Our target was the thioredoxin-like fold domain-containing protein from Aquificaceae.

Target sequence: MVVELVESNFCPKCAAVKERVEKVAREMGVEVRLLDPIDDADRIVKLGILTSPAVVVNGKVKFAGVIPTEEKIRQAIEEELS

Starting nanobody, numbered sequentially along its chain: QVQLVESGGGVVQPGRSLRLSCAASGSISSIDGMGWYRQAPGKQRELVASIRTRDGSTNYADSVKGRFTISRDNSKNTMYLQMNSLKPEDTAVYYCYAMIILRRDKDYDPGAHYWGQGTQVTVSS

Predicted structure:
Amino acid sequence: MVVELVESNFCPKCAAVKERVEKVAREMGVEVRLLDPIDDADRIVKLGILTSPAVVVNGKVKFAGVIPTEEKIRQAIEEELS
Amino acid sequence: QVQLVESGGGVVQPGRSLRLSCAASGSISSIDGMGWYRQAPGKQRELVASIRTRDGSTNYADSVKGRFTISRDNSKNTMYLQMNSLKPEDTAVYYCYAMIILRRDKDYDPGAHYWGQGTQVTVSS
């Protein structure tokens, strides 16, 4: 399982989301892959992502444009572990 | 709205060079970055090279590093891909791509992903 995180260079929310996602994923033993809107354009379009930051688990967008709590991130990952 | 027009594709022998151009028009002041993607028959489209508008930083696919160079001429609103030492595996349709900034996070406005029509590059002996 890989958590995908969409961010951009000028995204005030992205640093906080990245820190929380990386922390929770590390605690849960899950890999994080960063997606760049310019370099990963086809993947981002396929996922239907129009805003950043975006947190994707198992190909499903869990959060977009918000800073979720660590608890919500953990729940989103747990939902996809089956 | 942004429109992208590619040129410079063609048929060349292995080891030769081509230079692709992508002319951008329309609302070009909002472009965050540009790039080249390619799609070979039966394969998924893949990033070849990208360049950021603000600082000119670049990224390249491992398969083209050292052979391809992306550049931009802001005065002409044109992006280039210099392709040296071409190989048969570089054969593909090459697409110009432009991206408007995604920091508009309050609504579901479509992220502005703009693609050219593609230009064929064929490397054959």

Every structure and binding outcome here was computed, and none was measured.

## Mutant 1: N59T + D105G

We began with the binder's Asn59, in CDR2, which hydrogen-bonded to target Asp39, and Asp105, in CDR3, which had no steady partner. The predicted effect of N59T + D105G on binding was unfavorable, so the starting sequence remained the working design.

No reliable pose emerged. Threonine may have been too short to reach Asp39, or glycine may have loosened the loop.

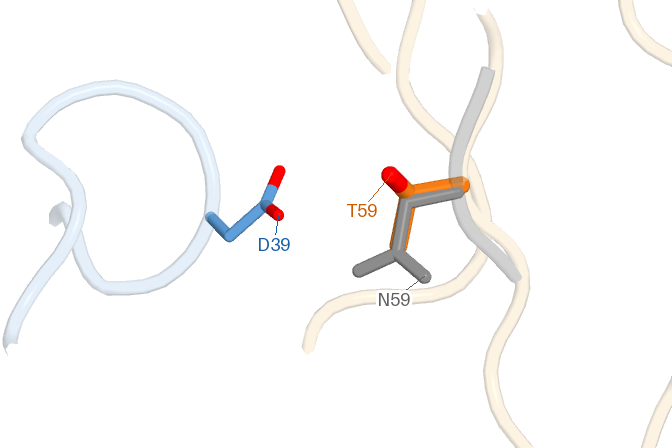
N59T near target Asp39, with the old side chain gray, the new one orange and the target's residues blue. Throughout, dashed lines are the polar contacts of just the one model drawn; the text counts only contacts that most of the models share.

## Mutant 2: R104D + P110Y + H113M

All three edits fell in CDR3. Arg104 had no steady contact, Pro110 grazed target Leu50, and His113 rested on target Val45. The prediction was a gain of affinity, and this became the working design.

The pose shifted. Asp104 formed a salt bridge with target Lys13, and Tyr110 lay against target Thr51. Met113 packed on target Ile44, Ile49 and Leu50, with a backbone hydrogen bond to Leu50. A flexible, nonpolar side chain plausibly suited that greasy patch, but we could not divide the credit among the edits.

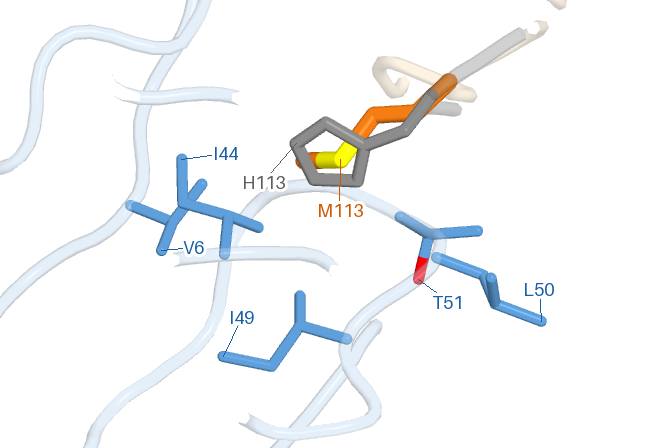
H113M among target Val6, Ile44, Ile49, Leu50 and Thr51.

## Mutant 3: Y97N + I101V

In CDR3, Tyr97 hydrogen-bonded to the backbone of target Pro37 and packed on Pro37, Ile38 and Ala41. Ile101 touched target Phe10. With Y97N + I101V, modelled binding fell far below that of the working design.

There was no trustworthy pose to inspect. Both edits removed nonpolar surface, which may have left too little to hold the interface together.

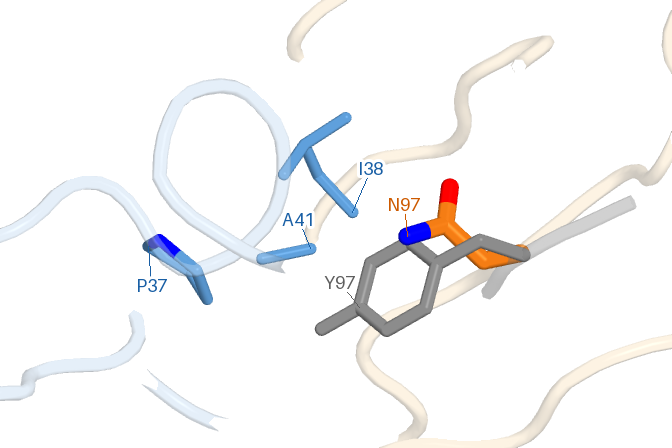
Y97N beside target Pro37, Ile38 and Ala41.

## Mutant 4: I101W

Next, Ile101, the CDR3 contact with target Phe10, was changed alone. The binder with I101W was expected to bind less avidly than the working design.

Tryptophan left Phe10 for target Ser8, Pro37, Ile44, Thr51 and Ser52, while the binder's Asp32 lost its hold on target Ser8 and Asn9. The large ring apparently found room at the expense of existing interactions, so touching more of the target was no guarantee of improvement.

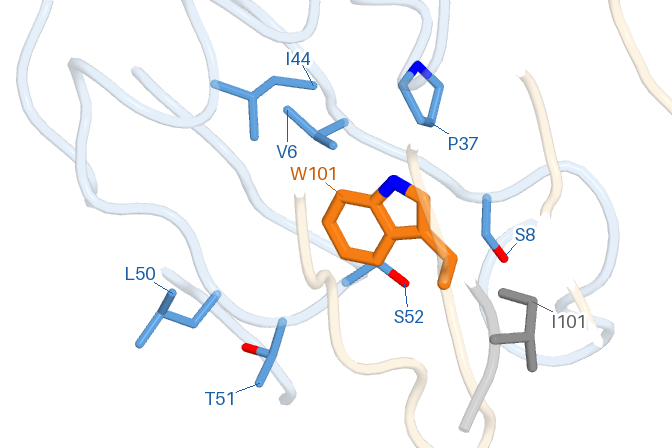
I101W with target Ser8, Pro37, Ile44, Thr51 and Ser52.

## Mutant 5: Y97I + Y108F

We returned to Tyr97, on target Pro37, Ile38 and Ala41, along with CDR3's Tyr108, which leaned on target Lys13. Together, the edits had essentially no predicted effect on binding, and neither was kept.

Ile97 retained only Ile38 and lost the hydrogen bond to Pro37, while Phe108 added target Ile67. A loss and a gain may have cancelled. At least in this combination, tyrosine was dispensable at 97.

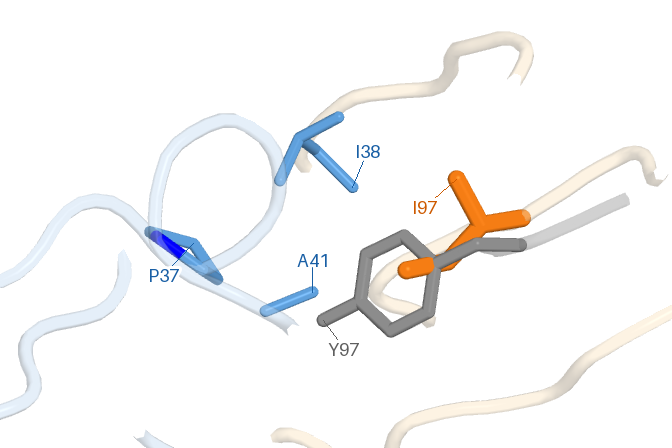
Y97I beside target Pro37, Ile38 and Ala41.

## Mutant 6: D104Y + Y108F

Here the CDR3 edits replaced Asp104, salt-bridged to target Lys13, and Tyr108, packed on that same lysine. Predicted affinity rose, and both edits entered the working design.

Tyr104 found no steady partner, so the salt bridge had not been essential. Phe108 settled against target Cys14, Pro53, Gly65, Val66 and Ile67, and the binder's Asp107 took up packing on Lys13. Losing the hydroxyl may have let the ring enter this largely nonpolar patch, although Y108F was never tested alone.

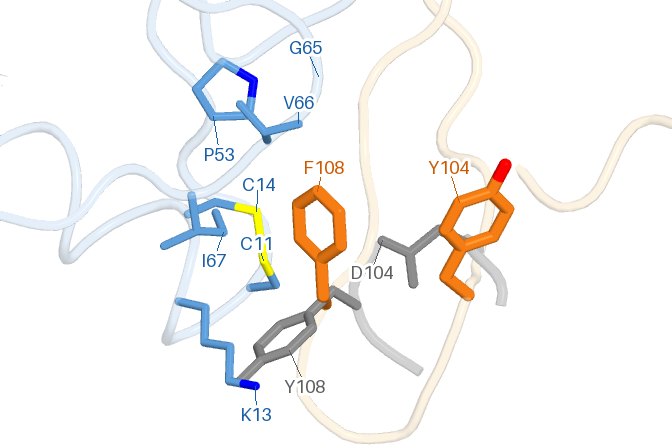
Y108F + D104Y with target Lys13, Cys14, Pro53, Gly65, Val66 and Ile67.

## Mutant 7: Y110L + M113V

Further along CDR3, Tyr110 touched target Thr51, and Met113 lay on target Ile44, Ile49, Leu50 and Ser52. With Y110L + M113V, computed binding dropped sharply against the working design.

The pose moved. Leu110 took over contacts with Ile49 and Leu50, including the backbone bond to Leu50, while Val113 sat on target Ala41 and Val45. The binder's Tyr37 and Tyr97 also switched hydrogen-bond partners. Perhaps valine lacked methionine's reach, but either edit could have driven the rearrangement.

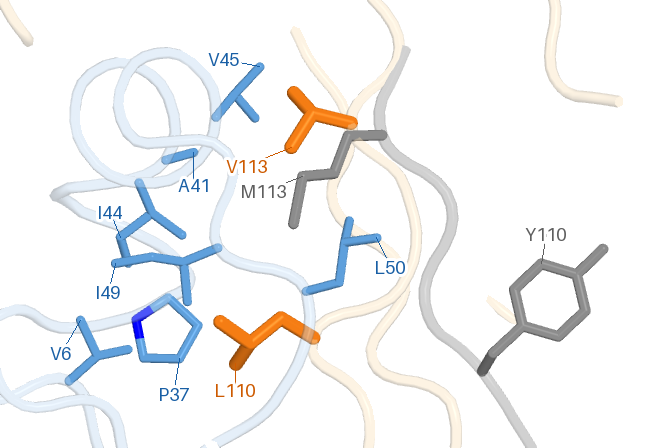
Y110L + M113V with target Pro37, Ala41, Ile44, Val45, Ile49 and Leu50.

## Mutant 8: M99L + D109E

These were conservative CDR3 edits. Met99 packed on target Phe10, Pro37 and Ile38, and Asp109 on target Phe10 and Cys11. The mutant was expected to bind more avidly than the working design, and replaced it.

Leu99 kept Pro37 and Ile38, Glu109 kept Phe10, and the binder's Met113 gained target Thr51. Leucine may have fitted more snugly, but the contacts offered no clear explanation.

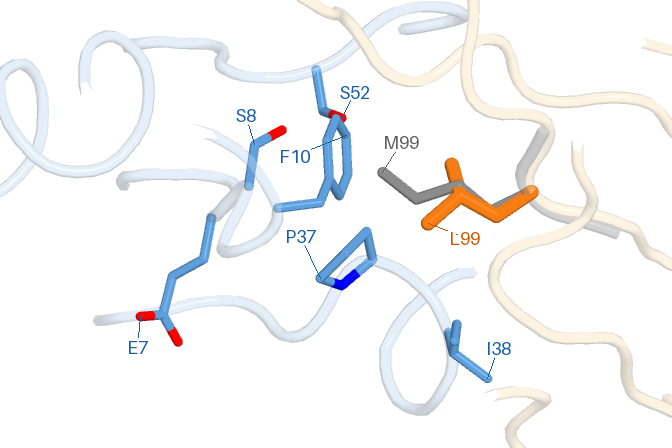
M99L near target Phe10, Pro37 and Ile38.

## Mutant 9: D32L + G111Y

Asp32, in CDR1, only brushed target Phe10 and Ile38. Gly111, in CDR3, hydrogen-bonded through its backbone to target Ser52. The predicted effect of D32L + G111Y was strongly unfavorable.

Leu32 packed on Phe10. Tyr111 contacted target Pro37, Thr51 and Ser52, and its backbone bonded to Leu50. Meanwhile, the binder's Tyr37 and Tyr97 exchanged backbone partners on the target. The ring may have been too bulky, though D32L could equally have been responsible.

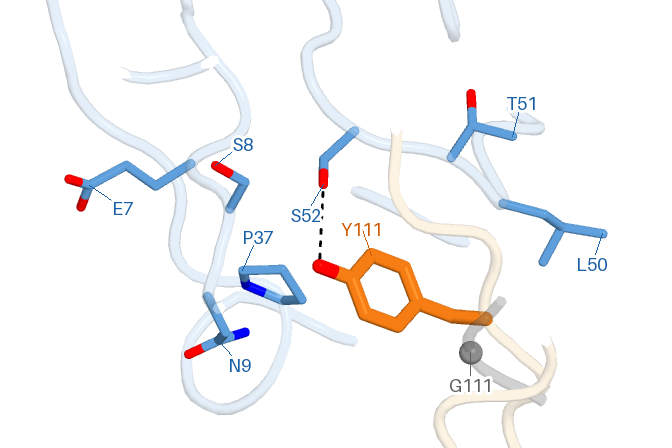
G111Y with target Pro37, Leu50, Thr51 and Ser52.

## Mutant 10: M34L

Met34, in CDR1, made only glancing contact with target Ile38. The prediction for M34L was no real change in affinity, and methionine stayed.

Leucine was just as peripheral, which probably explained the indifference. A salt bridge between the binder's Asp107 and target Lys13 disappeared at no evident cost.

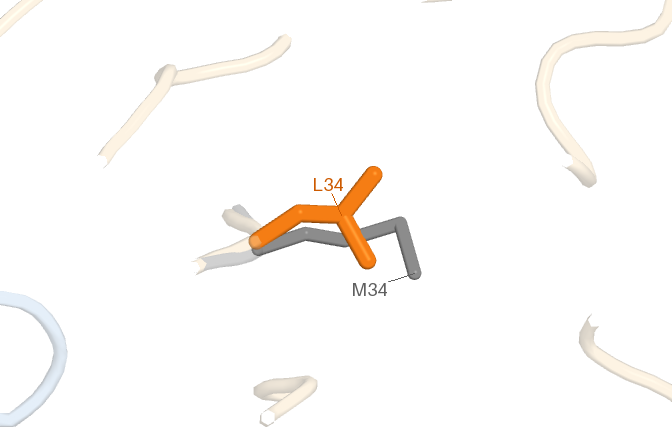
M34L, with no target residue close enough to be drawn.

## Mutant 11: S50K

Now we came to CDR2, where the binder's Ser50 hydrogen-bonded to target Asp39. With S50K, modelled binding was far weaker than the working design's.

Lysine did form a salt bridge with Asp39, and packed on target Ile38. But the binder's Leu47 and Asn59 lost interactions with Asp39, and its Tyr37 lost a backbone bond to target Ala41. The long side chain seemed to crowd a site already well served by its neighbours.

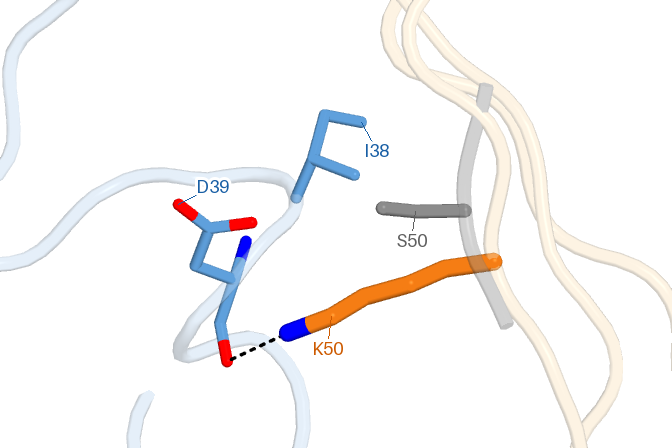
S50K beside target Ile38 and Asp39.

## Mutant 12: G33V + G111E

This mutant replaced two glycines: Gly33 in CDR1, at the edge of target Ile38, and Gly111, backbone-bonded to target Ser52. It was expected to bind much less avidly than the working design.

No dependable pose was found. Valine might have strained CDR1, or glutamate might have brought charge into a poorly suited pocket; we could not tell which.

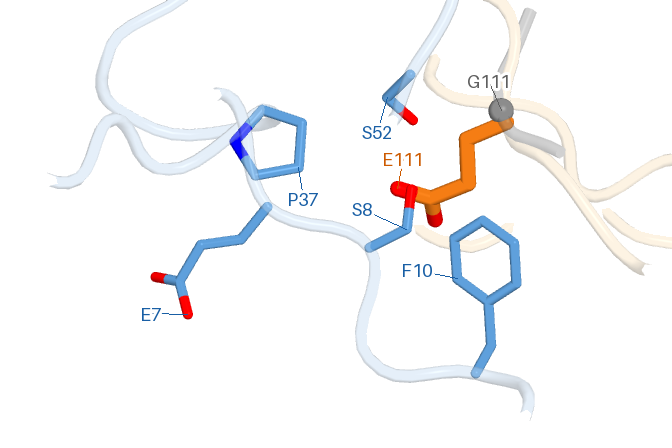
G111E near target Glu7, Ser8, Phe10, Pro37 and Ser52.

## Mutant 13: N59Q + G111S

Asn59, in CDR2, both packed on and hydrogen-bonded to target Asp39, while Gly111 held target Ser52 through its backbone. The computed effect of N59Q + G111S on binding was heavily unfavorable.

Gln59 scarcely met Asp39. Ser111 kept the backbone-to-backbone bond with Ser52 but added no packing. As with threonine earlier, replacing Asn59 accompanied a loss, suggesting that its geometry mattered, though both mutants carried a second edit.

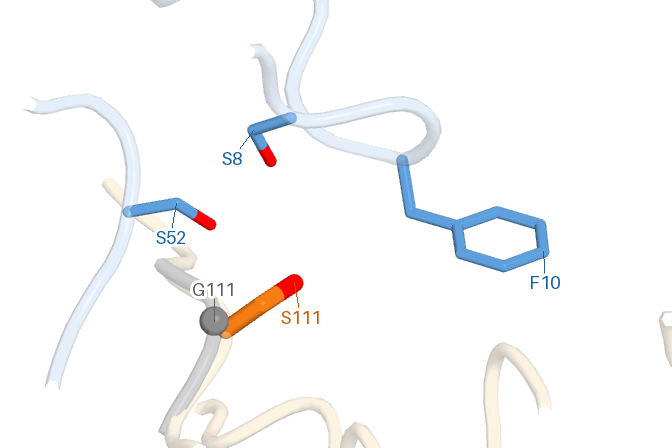
G111S near target Ser8, Phe10 and Ser52.

## Mutant 14: R52K + L99F

The binder's Arg52, in CDR2, formed salt bridges with target Asp36 and Asp39 and packed on Ile38. Leu99, in CDR3, covered target Pro37 and Ile38. The prediction was a large loss of affinity.

Yet Lys52 kept the same partners, and Phe99 added target Phe10. The binder's Phe108 lost target Val66, and Met113 lost target Ser52. These small changes did not readily explain the drop; lysine's more limited hydrogen bonding or phenylalanine's bulk might have contributed.

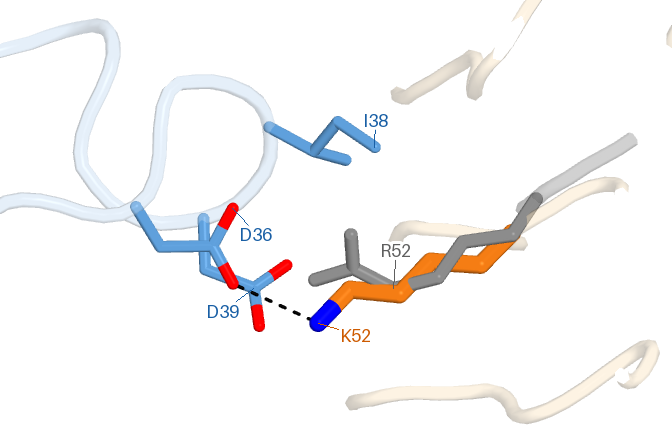
R52K with target Asp36, Ile38 and Asp39.

## Mutant 15: G111L

This time Gly111, the CDR3 residue backbone-bonded to target Ser52, was changed by itself. With G111L, predicted binding went up, and the mutant became the working design.

Leu111 packed on target Pro37, Leu50, Thr51 and Ser52, and its backbone bonded to Leu50. The binder's framework Arg45 gained a salt bridge with target Asp42, while Phe108 left target Val66 and Ile67. Leucine probably filled a nonpolar hollow that glycine left open. Tyrosine, glutamate and serine may have been too large, too charged and too small, but each had come with another edit.

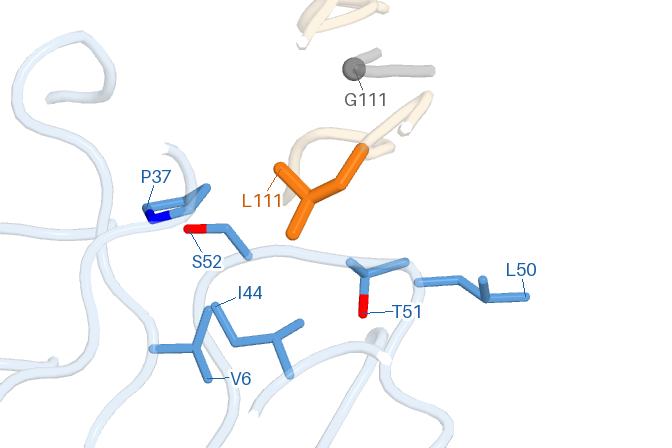
G111L among target Val6, Pro37, Ile44, Leu50, Thr51 and Ser52.

## Mutant 16: S50D

Back in CDR2, the binder's Ser50 still hydrogen-bonded to target Asp39. The binder with S50D was expected to bind less avidly than the working design.

Asp50 packed on target Ile38 but placed its negative charge beside that of Asp39, so repulsion was the likely cost. With both charges now tried, this position appeared to prefer a small, neutral hydrogen-bond donor.

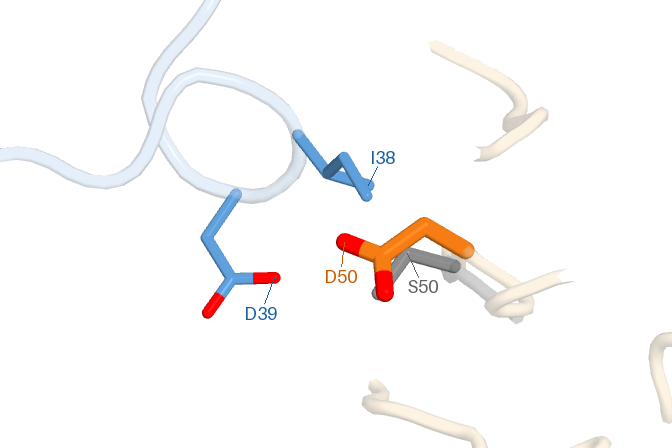
S50D beside target Ile38 and Asp39.

## Mutant 17: F108Q

By now Phe108, in CDR3, lay against target Thr51 and Gly65. The predicted effect of F108Q on binding was unfavorable, and phenylalanine stayed.

Glutamine kept Gly65 but lost Thr51. A flat, nonpolar ring presumably covered this surface better than a flexible amide could.

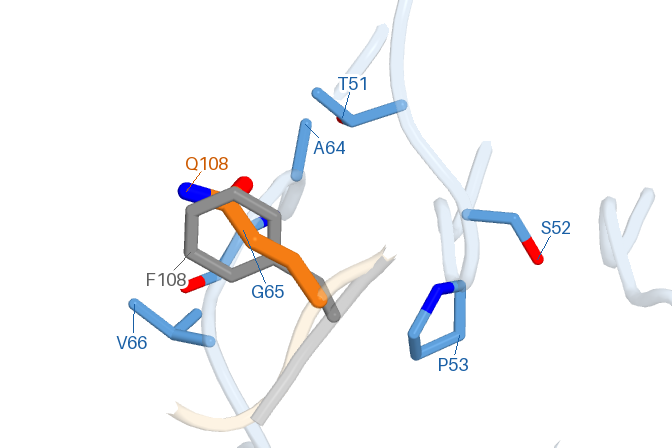
F108Q near target Thr51, Pro53, Gly65 and Val66.

## Mutant 18: E109L

In the working design, CDR3's Glu109 hydrogen-bonded to target Ser8, packed on Cys11 and paired its backbone with that of Ser52. For E109L, predicted affinity was about unchanged, and the edit was not adopted.

Leucine gave up Ser8 and Cys11 for target Phe10 but preserved the backbone bond. The new packing may have offset the lost polar contact.

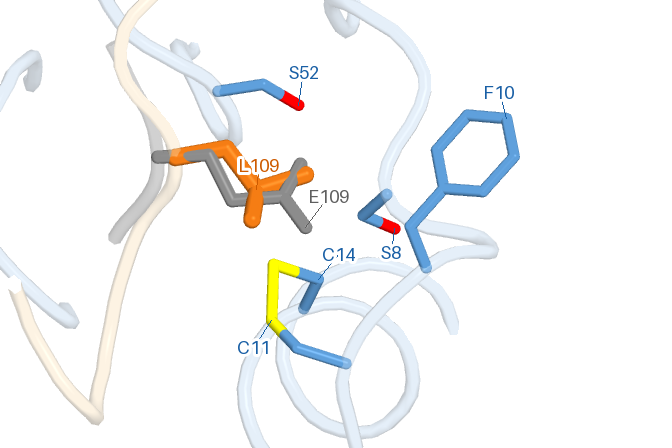
E109L with target Ser8, Phe10, Cys11 and Ser52.

## Mutant 19: E109Q

The same Glu109, with its contacts to target Ser8, Cys11 and Ser52, was then changed to its amide. Modelled binding stayed about level with the working design, so glutamate remained.

Gln109 kept those contacts, added target Pro12 and hydrogen-bonded to the backbone of target Phe10, while the binder's Ile101 and Arg103 lost Phe10. Glutamate, leucine and glutamine all shared the backbone bond to Ser52, which may have mattered more than the side chain.

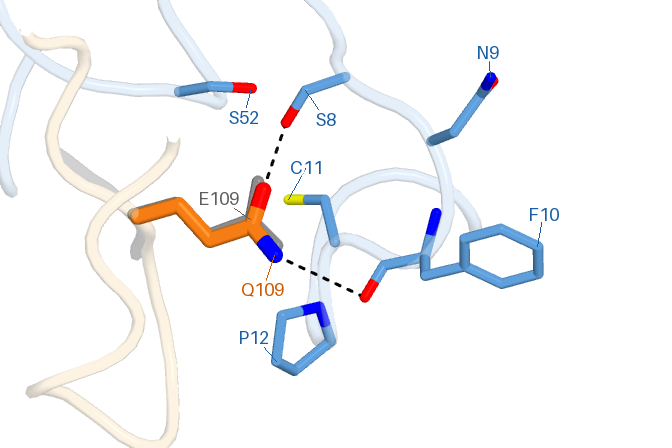
E109Q with target Ser8, Phe10, Cys11, Pro12 and Ser52.

## What the target wanted

The best design was mutant 15, with a confidently modelled interface and far stronger predicted binding than the start. It carried M99L + R104Y + Y108F + D109E + P110Y + G111L + H113M, all in CDR3.

Final sequence: QVQLVESGGGVVQPGRSLRLSCAASGSISSIDGMGWYRQAPGKQRELVASIRTRDGSTNYADSVKGRFTISRDNSKNTMYLQMNSLKPEDTAVYYCYALIILRYDKDFEYLAMYWGQGTQVTVSS

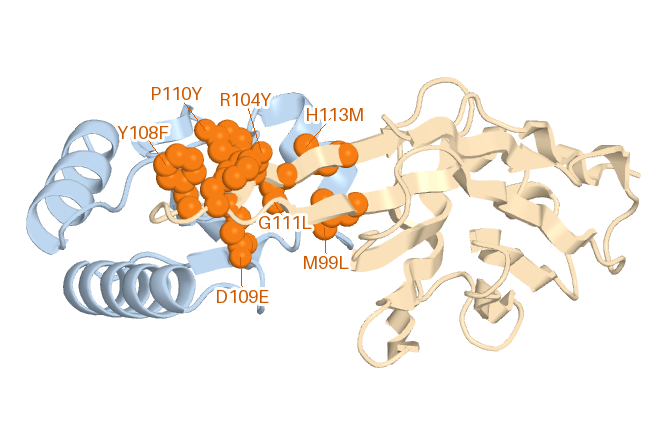
The final complex, with the target pale blue, the binder pale orange and side chains differing from the start as orange spheres.

Around the target's acidic stretch, the predictions favored keeping the original binder residues: small, neutral Ser50 and Asn59 at Asp39, and Arg52 at Asp36. From the framework, Tyr37 bonded to the backbone of target Ile38 through Ala41, Leu47 packed on Asp39, and Arg45 and Trp115 met Asp42, although none of these was varied.

In CDR3, the predictions favored nonpolar side chains of fitting size. The clearest case was Leu111, against target Pro37 and Leu50 through Ser52. Phe108 covered target Thr51 and Gly65, and Ile101 met target Phe10. Support for Tyr97 and Leu99 around target Ile38, Tyr110 on Thr51, and Met113 on Ile44 and Val45 came only from combined edits. Position 109 tolerated varied side chains while its backbone held target Ser52.

The predictions argued against either charge at binder position 50, tryptophan at 101 and glutamine at 108, and less certainly against replacing Asn59. Above all, they favored filling open nonpolar space while preserving the hydrogen bonds around target Asp39.